A nanobody against a MIP18 family-like domain

A tryptophan on one of the target's helices, flanked by glycine and alanines, is the landmark of this site, and next to that helix runs a strand rich in aspartates. The target is a MIP18 family-like domain-containing protein from Alphaproteobacteria, and the binder is a 122-residue nanobody. All structures and effects described here come from computation, and none was measured experimentally.

Target sequence: MTEQAPPLEGTPLIAPSSTEHPLYDSVVEACRSVYDPEIPVNIYDLGLVYTIRIDDEGAVDVTMTLTAPGCPVAGEMPGWVAAAIEPLPGVKQVDVDLTWEPQWGMEMMSDEARLELGFM

Starting nanobody: QVQLQESGGGLVQAGGSLRLSCAASGNILNFFLVGWYRQAPGKEREFVASILRNGMLLYADSVKGRFTISRDNAKNTVYLQMNSLKPEDTAVYYCAVGKPERGVRYTLEHYWGQGTQVTVSS

A model of the two together, with the target as the first chain:
């Protein structure tokens, strides 16, 4: 049995985010299907997803970061996120923005992810 | 540039099976994903299944457990095995490749084939 994470777990910067949109939970689950190539944690629980905005027409705009800006493999992750969200029913368009502000740090991980990786 | 050739569509009775093929004339592994979409009359095009370059598989909920996407890298071909077909699966099925736009903003851009008709009779 898995207990649901606290509200701030894996979502350090979800404002402004469309948390009340009917598609929001589905988009979060799509983000949880995407894993960092070097850290065995999905990117949502890793704290890499900063905002999720969804409009009334089904356009999804995600702002995210990477754990390190210079990794060539990690540069594909925004595309992995877009590919995971695009097929969701009701989604008409997906744009994923890469940002470096704020810089990501390990403190942005969910408590569950930090425990799983042995940082607690 | 890549050219996509779909095949395998046709008429089948409910409960039957079909296998769709998408053969690419270019280097299919240079694309971020290859997938299948479908469009029924009077409806918008919808996602069916895709296989990403890294091997990740994605399926629409409506086809999970019935459809299987696979890739044969040696033949540069992607397949969609469709089992337990229902009349609701009747549509034109399109093979598509996706490329992410480079830069700070990532949007998947798709290029589509001509499509192949799948008709499932009751």
């Amino acid at each position: 049995m898995t207990e649901q994470a606290p509200p701030l777990e894996g979502t350090p910067l979800i404002a402004p985010s469309s948390t009340e949109h009917p598609l929001y939970d589905s988009v979060v689950e799509a983000c949880r299907s995407v894993y960092d190539p070097e850290i065995p944690v999905n990117i949502y629980d890793l704290g890499l997803v900063y905002t999720i905005r969804i409009d009334d027409e089904g356009a999804v705009d995600v702002t995210m970061t990477l754990t390190a800006p210079g990794c060539p493999v990690a540069g594909e992750m925004p595309g992995w996120v877009a590919a995971a969200i695009e097929p969701l029913p009701g989604v008409k368009q997906v744009d994923v923005d890469l940002t470096w502000e704020p810089q990501w740090g390990m403190e942005m991980m969910s408590d569950e992810a930090r425990l799983e990786l042995g940082f607690m | 540039q890549v050219q996509l050739q779909e095949s395998g569509g046709g008429l089948v009775q409910a409960g039957g099976s079909l296998r769709l093929s998408c053969a690419a004339s270019g280097n299919i592994l240079n694309f971020f994903l290859v997938g299948w979409y479908r469009q029924a009359p009077g409806k918008e095009r919808e996602f069916v299944a895709s296989i990403l370059r890294n091997g990740m598989l994605l399926y629409a909920d409506s086809v999970k457990g019935r459809f299987t996407i696979s890739r044969d890298n040696a033949k540069n071909t992607v397949y969609l095995q469709m089992n337990s077909l229902k009349p609701e699966d009747t549509a034109v099925y399109y093979c598509a490749v996706g490329k992410p736009e480079r830069g700070v903003r990532y949007t998947l851009e798709h290029y589509w084939g001509q499509g192949t008709q799948v008709t499932v009779s009751s």

Residues are numbered sequentially along each chain, not by an antibody scheme. At the start, the nanobody's CDR1 and CDR2 cover the helix around target Trp80, while CDR3 reaches both the helix and the strand around target Val96. Every mutation is in the nanobody, and each variant is made from and compared with the reference, the best design so far.

Variant 1. L52A with L58I, both in CDR2, is predicted to bind worse. In the reference, Leu52 packs against target Trp80 and Ala83, and Leu58 against Ala83. The variant has no reliable modelled pose. Shortening one leucine and reshaping the other may weaken the hydrophobic cover over the helix, but their effects cannot be separated.

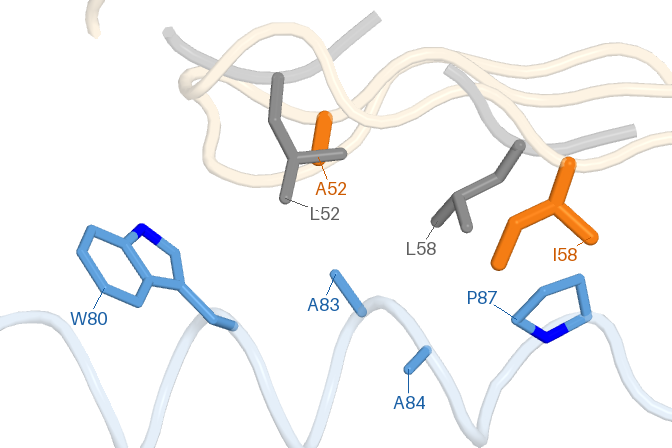
L52A and L58I near target Trp80 and Ala83, with old side chains gray, new ones orange and target residues blue. Throughout, dashed lines are the polar contacts of just the one model drawn; a bond that most other predictions lack is treated as absent in the text.

Variant 2. With R105K and Y106I in CDR3, predicted affinity falls. Binder Arg105 forms salt bridges with target Asp61, Asp95 and Asp97. Binder Tyr106 lies against target Pro78 and Leu98, and its backbone hydrogen-bonds to that of Val96. The variant cannot be placed confidently. Lysine keeps the charge, so the lost ring is a suspect, though an unproven one.

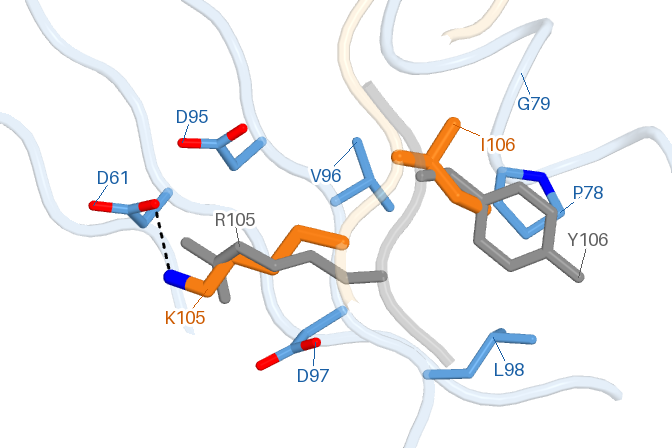
R105K and Y106I beside target Asp61, Pro78 and Asp95 to Leu98.

Variant 3. F32W with L33E in CDR1 is predicted to be severely damaging. Binder Phe32 rests on target Glu76, Gly79 and Trp80, while Leu33 only grazes Ala83. No dependable pose emerges. A larger ring could crowd the helix, or a new carboxylate could sit poorly near this nonpolar patch.

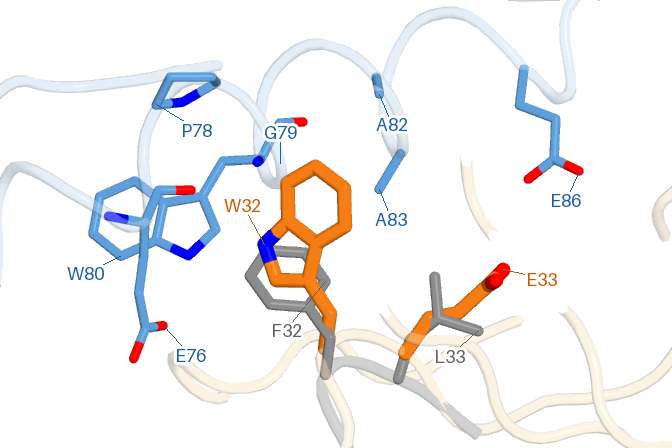
F32W and L33E laid onto the reference pose, near target Glu76, Gly79, Trp80 and Ala83.

Variant 4. Predicted binding is reduced by M56H in CDR2 together with R105G in CDR3. Binder Met56 hardly reaches target Ser33, whereas Arg105 both pairs with the aspartates and packs along Asp95 and Asp97. The new pose is uncertain. Glycine offers neither charge nor packing, making it the likelier cause, although it is not tested alone.

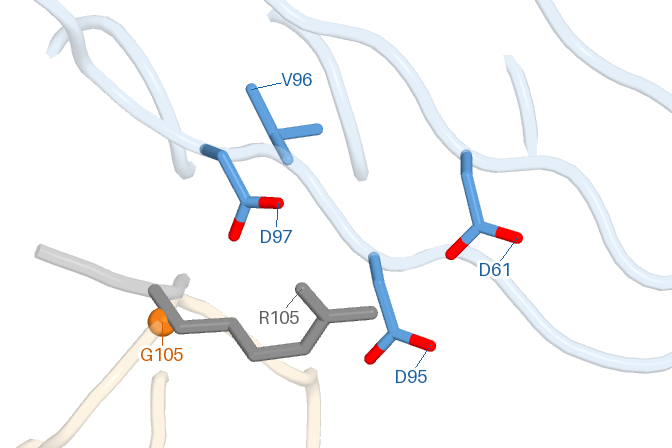
R105G opposite target Asp61, Asp95 and Asp97.

Variant 5. Y106I with T107S in CDR3 is predicted to bind far worse, with no trustworthy pose. The mutations remove the ring lying on target Pro78 and Leu98 and trim the threonine that hydrogen-bonds to target Asp95. Serine keeps a hydroxyl, so suspicion again falls on Y106I, without singling it out.

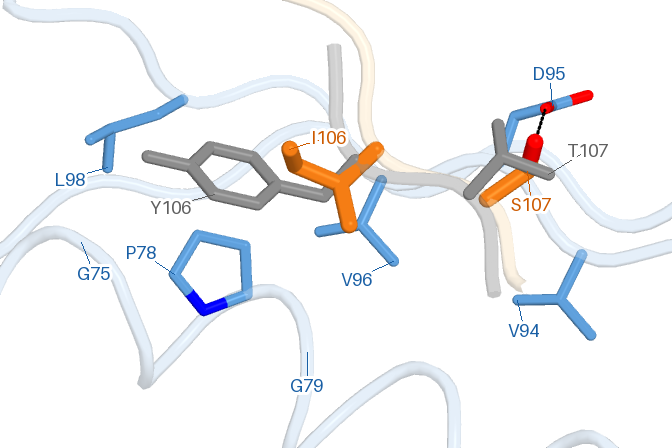
Y106I and T107S near target Pro78, Asp95, Val96 and Leu98.

Variant 6. L58F in CDR2 is predicted to bind better. Leucine contacts target Ala83, and phenylalanine extends that contact to Ala84. The small alanines plausibly leave room for a broad ring to lie against the helix. Binder framework residue Tyr37 also comes to rest on target Glu86. This variant becomes the reference.

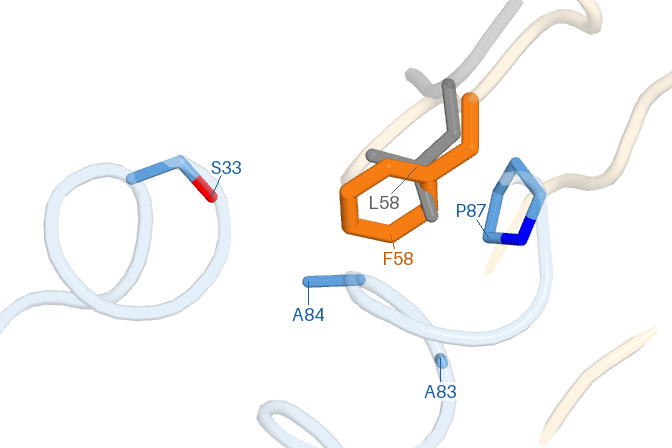
L58F beside target Ala83 and Ala84.

Variant 7. L108W in CDR3 makes predicted affinity much lower. Binder Leu108 fits against target Ala82 and Ala83, and with tryptophan the complex is no longer modelled with confidence. The indole is probably too bulky for the space between loop and helix.

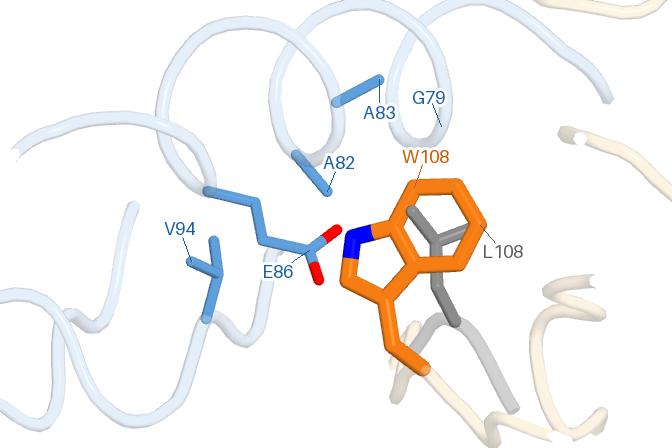
L108W near target Ala82, Ala83 and Glu86.

Variant 8. With P100L and H110F in CDR3, predicted affinity rises sharply. Binder Pro100 has no stable target contact, whereas leucine reaches target Gly79. At position 110, histidine's hydrogen bond to target Glu86 gives way to phenylalanine packing on the same residue, and binder Tyr37 loses its packing there. Added nonpolar contact may explain the gain, but the credit belongs to the pair. Both join L58F in the reference.

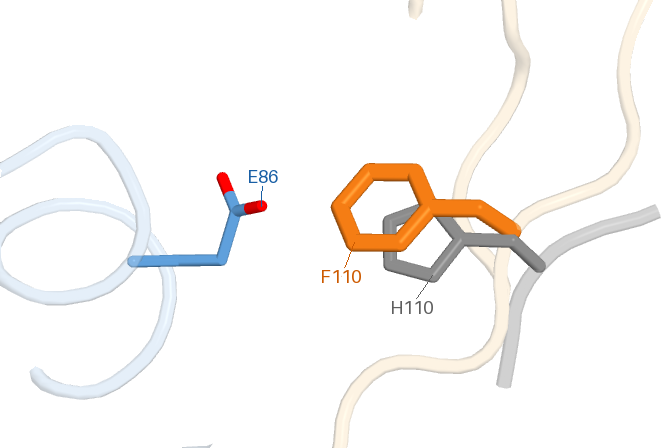
H110F next to target Glu86.

Variant 9. R105P with Y106I in CDR3 is predicted to be highly damaging. In the reference, Arg105 forms salt bridges with target Asp61 and Asp95, and Tyr106 packs on target Pro78, Val96 and Leu98. The variant finds no convincing pose. Besides the loss of both side chains, proline may distort the backbone next to the hydrogen bond with Val96.

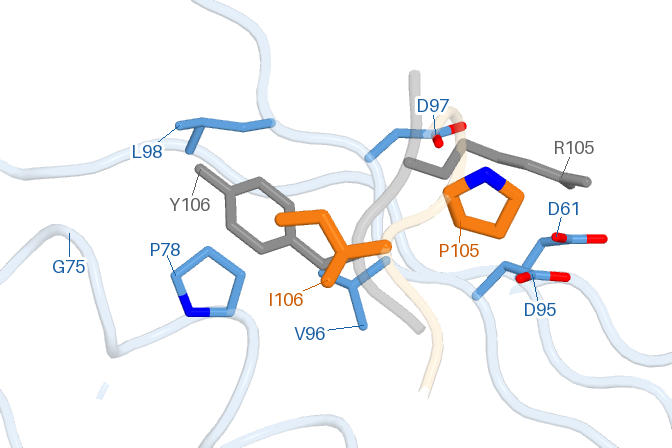
R105P and Y106I laid onto the reference pose, near target Asp61, Pro78 and Asp95 to Leu98.

Variant 10. V34M in CDR1 leaves predicted binding essentially unchanged. Neither valine nor methionine makes lasting contact with the target, which fits the neutral result. The reference keeps valine.

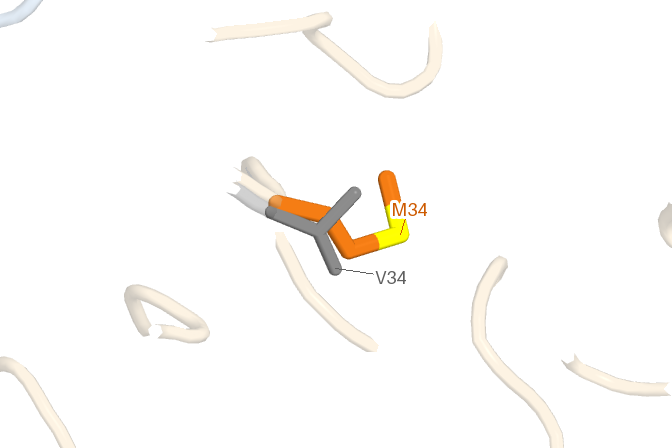
V34M, with no target residue close enough to be drawn.

Variant 11. F32L in CDR1 is predicted to be tolerated, with no clear gain. Leucine still touches target Gly79 but gives up phenylalanine's contacts with Glu76 and Trp80, while binder Leu108 gains packing on target Glu86. A smaller hydrophobic side chain seems sufficient here. The reference keeps Phe32.

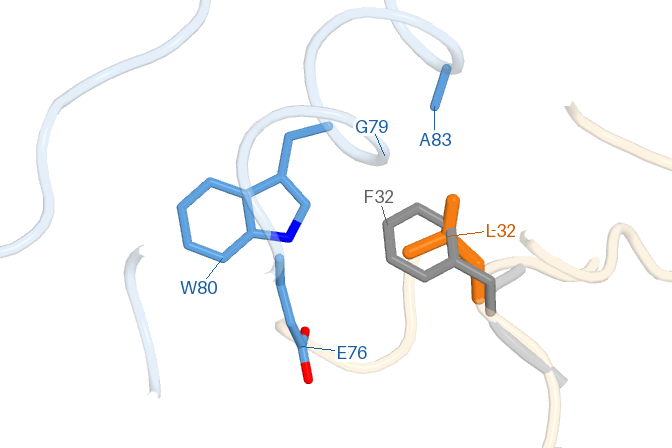
F32L facing target Glu76, Gly79 and Trp80.

Variant 12. F32K in CDR1 is predicted to bind much worse, and its pose is unresolved. Although target Glu76 is a potential partner for lysine, the phenylalanine also covers Gly79 and Trp80. Given that leucine is tolerated, the likely problem is a charge placed against this nonpolar surface.

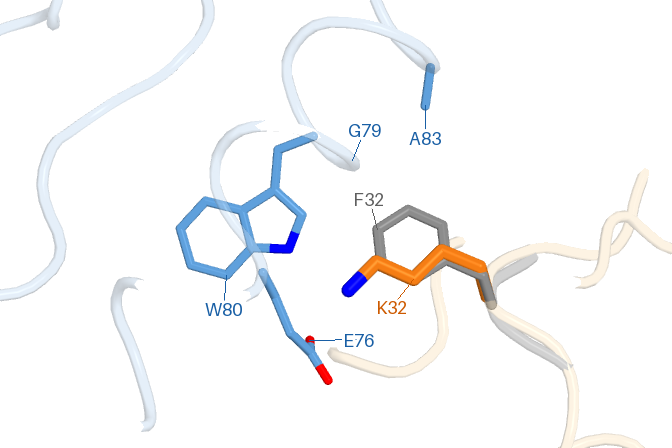
F32K laid onto the reference pose, near target Glu76, Gly79 and Trp80.

Variant 13. Predicted affinity is lower with N54Y in CDR2. Asparagine sits against target Trp80, but tyrosine packs on target Glu76 instead. The larger side chain may be unable to occupy asparagine's place, and its new contact apparently does not compensate.

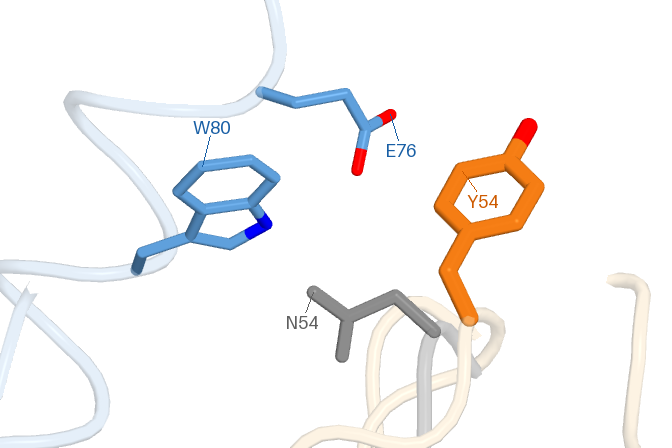
N54Y near target Glu76 and Trp80.

Variant 14. N54D in CDR2 also reduces predicted binding. Aspartate hydrogen-bonds to target Trp80 where asparagine packs against it, and its negative charge may be costly on this acidic target. Both mutations at position 54 lose the packing on Trp80, which suggests that a compact, neutral side chain suits it.

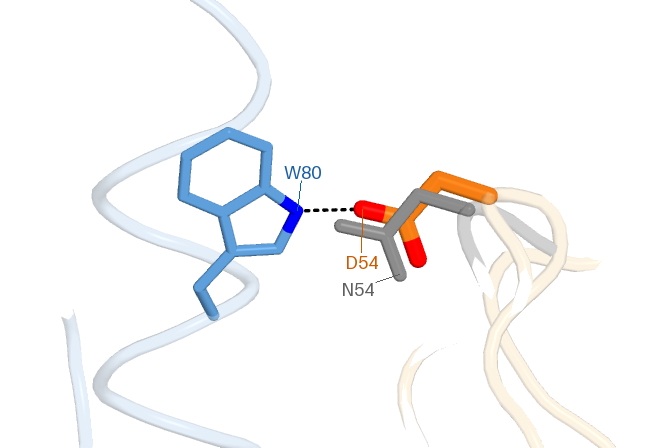
N54D beside target Trp80.

Variant 15. L52F in CDR2 with R102H in CDR3 is predicted to bind far worse. Phenylalanine retains leucine's contacts with target Trp80 and Ala83, and histidine loses arginine's marginal contact with target Gly75 and Glu76. Elsewhere, the binder's framework loses the Tyr37 hydrogen bond to target Glu86, the Glu44 salt bridge to Lys92 and the Phe47 packing on Pro87. Binder Leu33, Tyr37 and Glu44 now touch target Ala83, Pro87 and Pro89, respectively. The larger ring may shift the nanobody, though R102H could contribute.

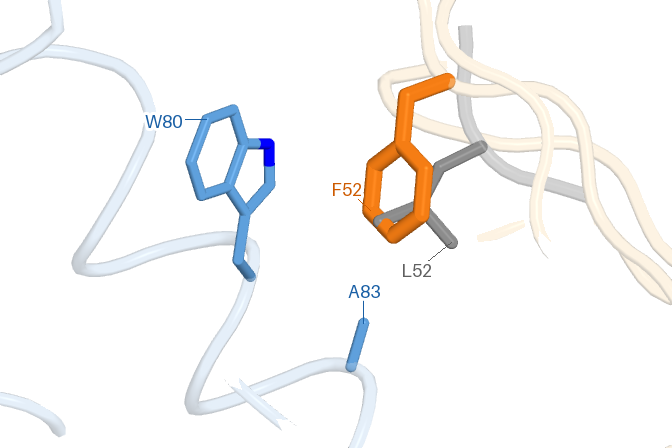
L52F against target Trp80 and Ala83.

Variant 16. With R105H and L108I in CDR3, predicted affinity is about the same. Histidine loses arginine's salt bridges but still packs on target Asp95 and Asp97 and hydrogen-bonds to Asp97. Isoleucine, like leucine, contacts target Ala82 and Ala83. The salt bridges therefore appear replaceable, at least in this pairing. Neither mutation is kept.

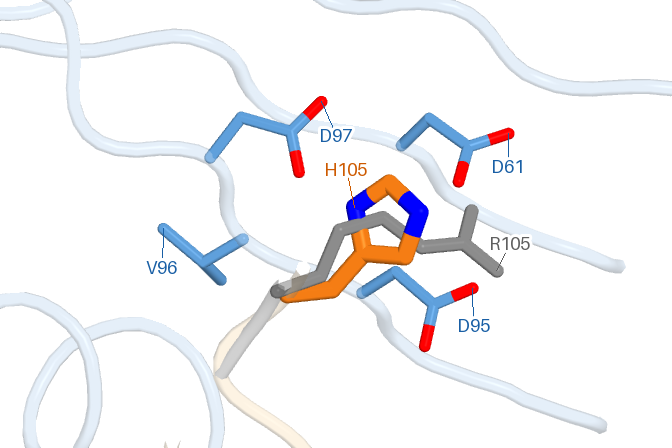
R105H opposite target Asp61, Asp95 and Asp97.

Variant 17. R105K with T107Y in CDR3 is predicted to be advantageous. Lysine keeps the salt bridge to target Asp61, loses the one to Asp95, and packs on Asp61, Asp95 and Asp97. Tyrosine, like threonine in the reference, only brushes target Val94 and Asp95. The contacts do not clearly explain the gain or assign it to either mutation. Both enter the reference, and lysine's acceptance here further implicates Y106I in variant 2.

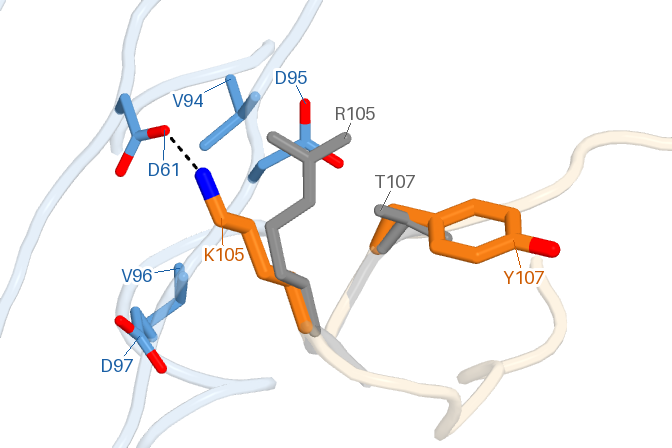
R105K and T107Y near target Asp61, Val94, Asp95 and Asp97.

The best design is variant 17, carrying L58F, P100L, R105K, T107Y and H110F. It is predicted to bind far better than the starting nanobody, and its interface is modelled with confidence.

Final nanobody: QVQLQESGGGLVQAGGSLRLSCAASGNILNFFLVGWYRQAPGKEREFVASILRNGMLFYADSVKGRFTISRDNAKNTVYLQMNSLKPEDTAVYYCAVGKLERGVKYYLEFYWGQGTQVTVSS

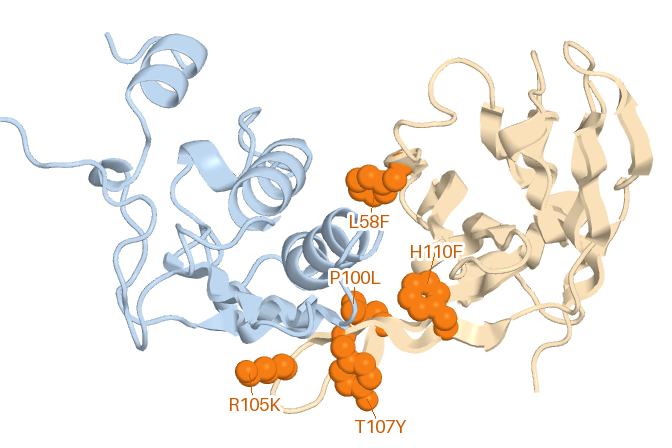
The final complex, with the target pale blue, the nanobody pale orange and side chains that differ from the start as orange spheres.

The predictions favor a binder that covers the target helix from Gly79 to Glu86 with hydrophobic side chains of suitable size. That means phenylalanine or leucine at binder position 32, leucine at 52, phenylalanine at 58, leucine or isoleucine at 108, and Leu100 together with Phe110. Compact, neutral Asn54 is preferred against target Trp80.

Along the target's acidic strand, they favor a side chain at binder position 105 that packs on the aspartates and offers a charge or hydrogen bond, with Lys105 plus Tyr107 the best pairing tried. Tyr106 is worth keeping against target Pro78 and Leu98, as are the framework contacts with target Glu86, Pro87 and Lys92.

The predictions argue against lysine at binder position 32, tyrosine or aspartate at 54, and tryptophan at 108. On the weaker evidence of paired mutations, they also discourage resizing Leu52, glycine or proline at 105, isoleucine at 106, and F32W combined with L33E.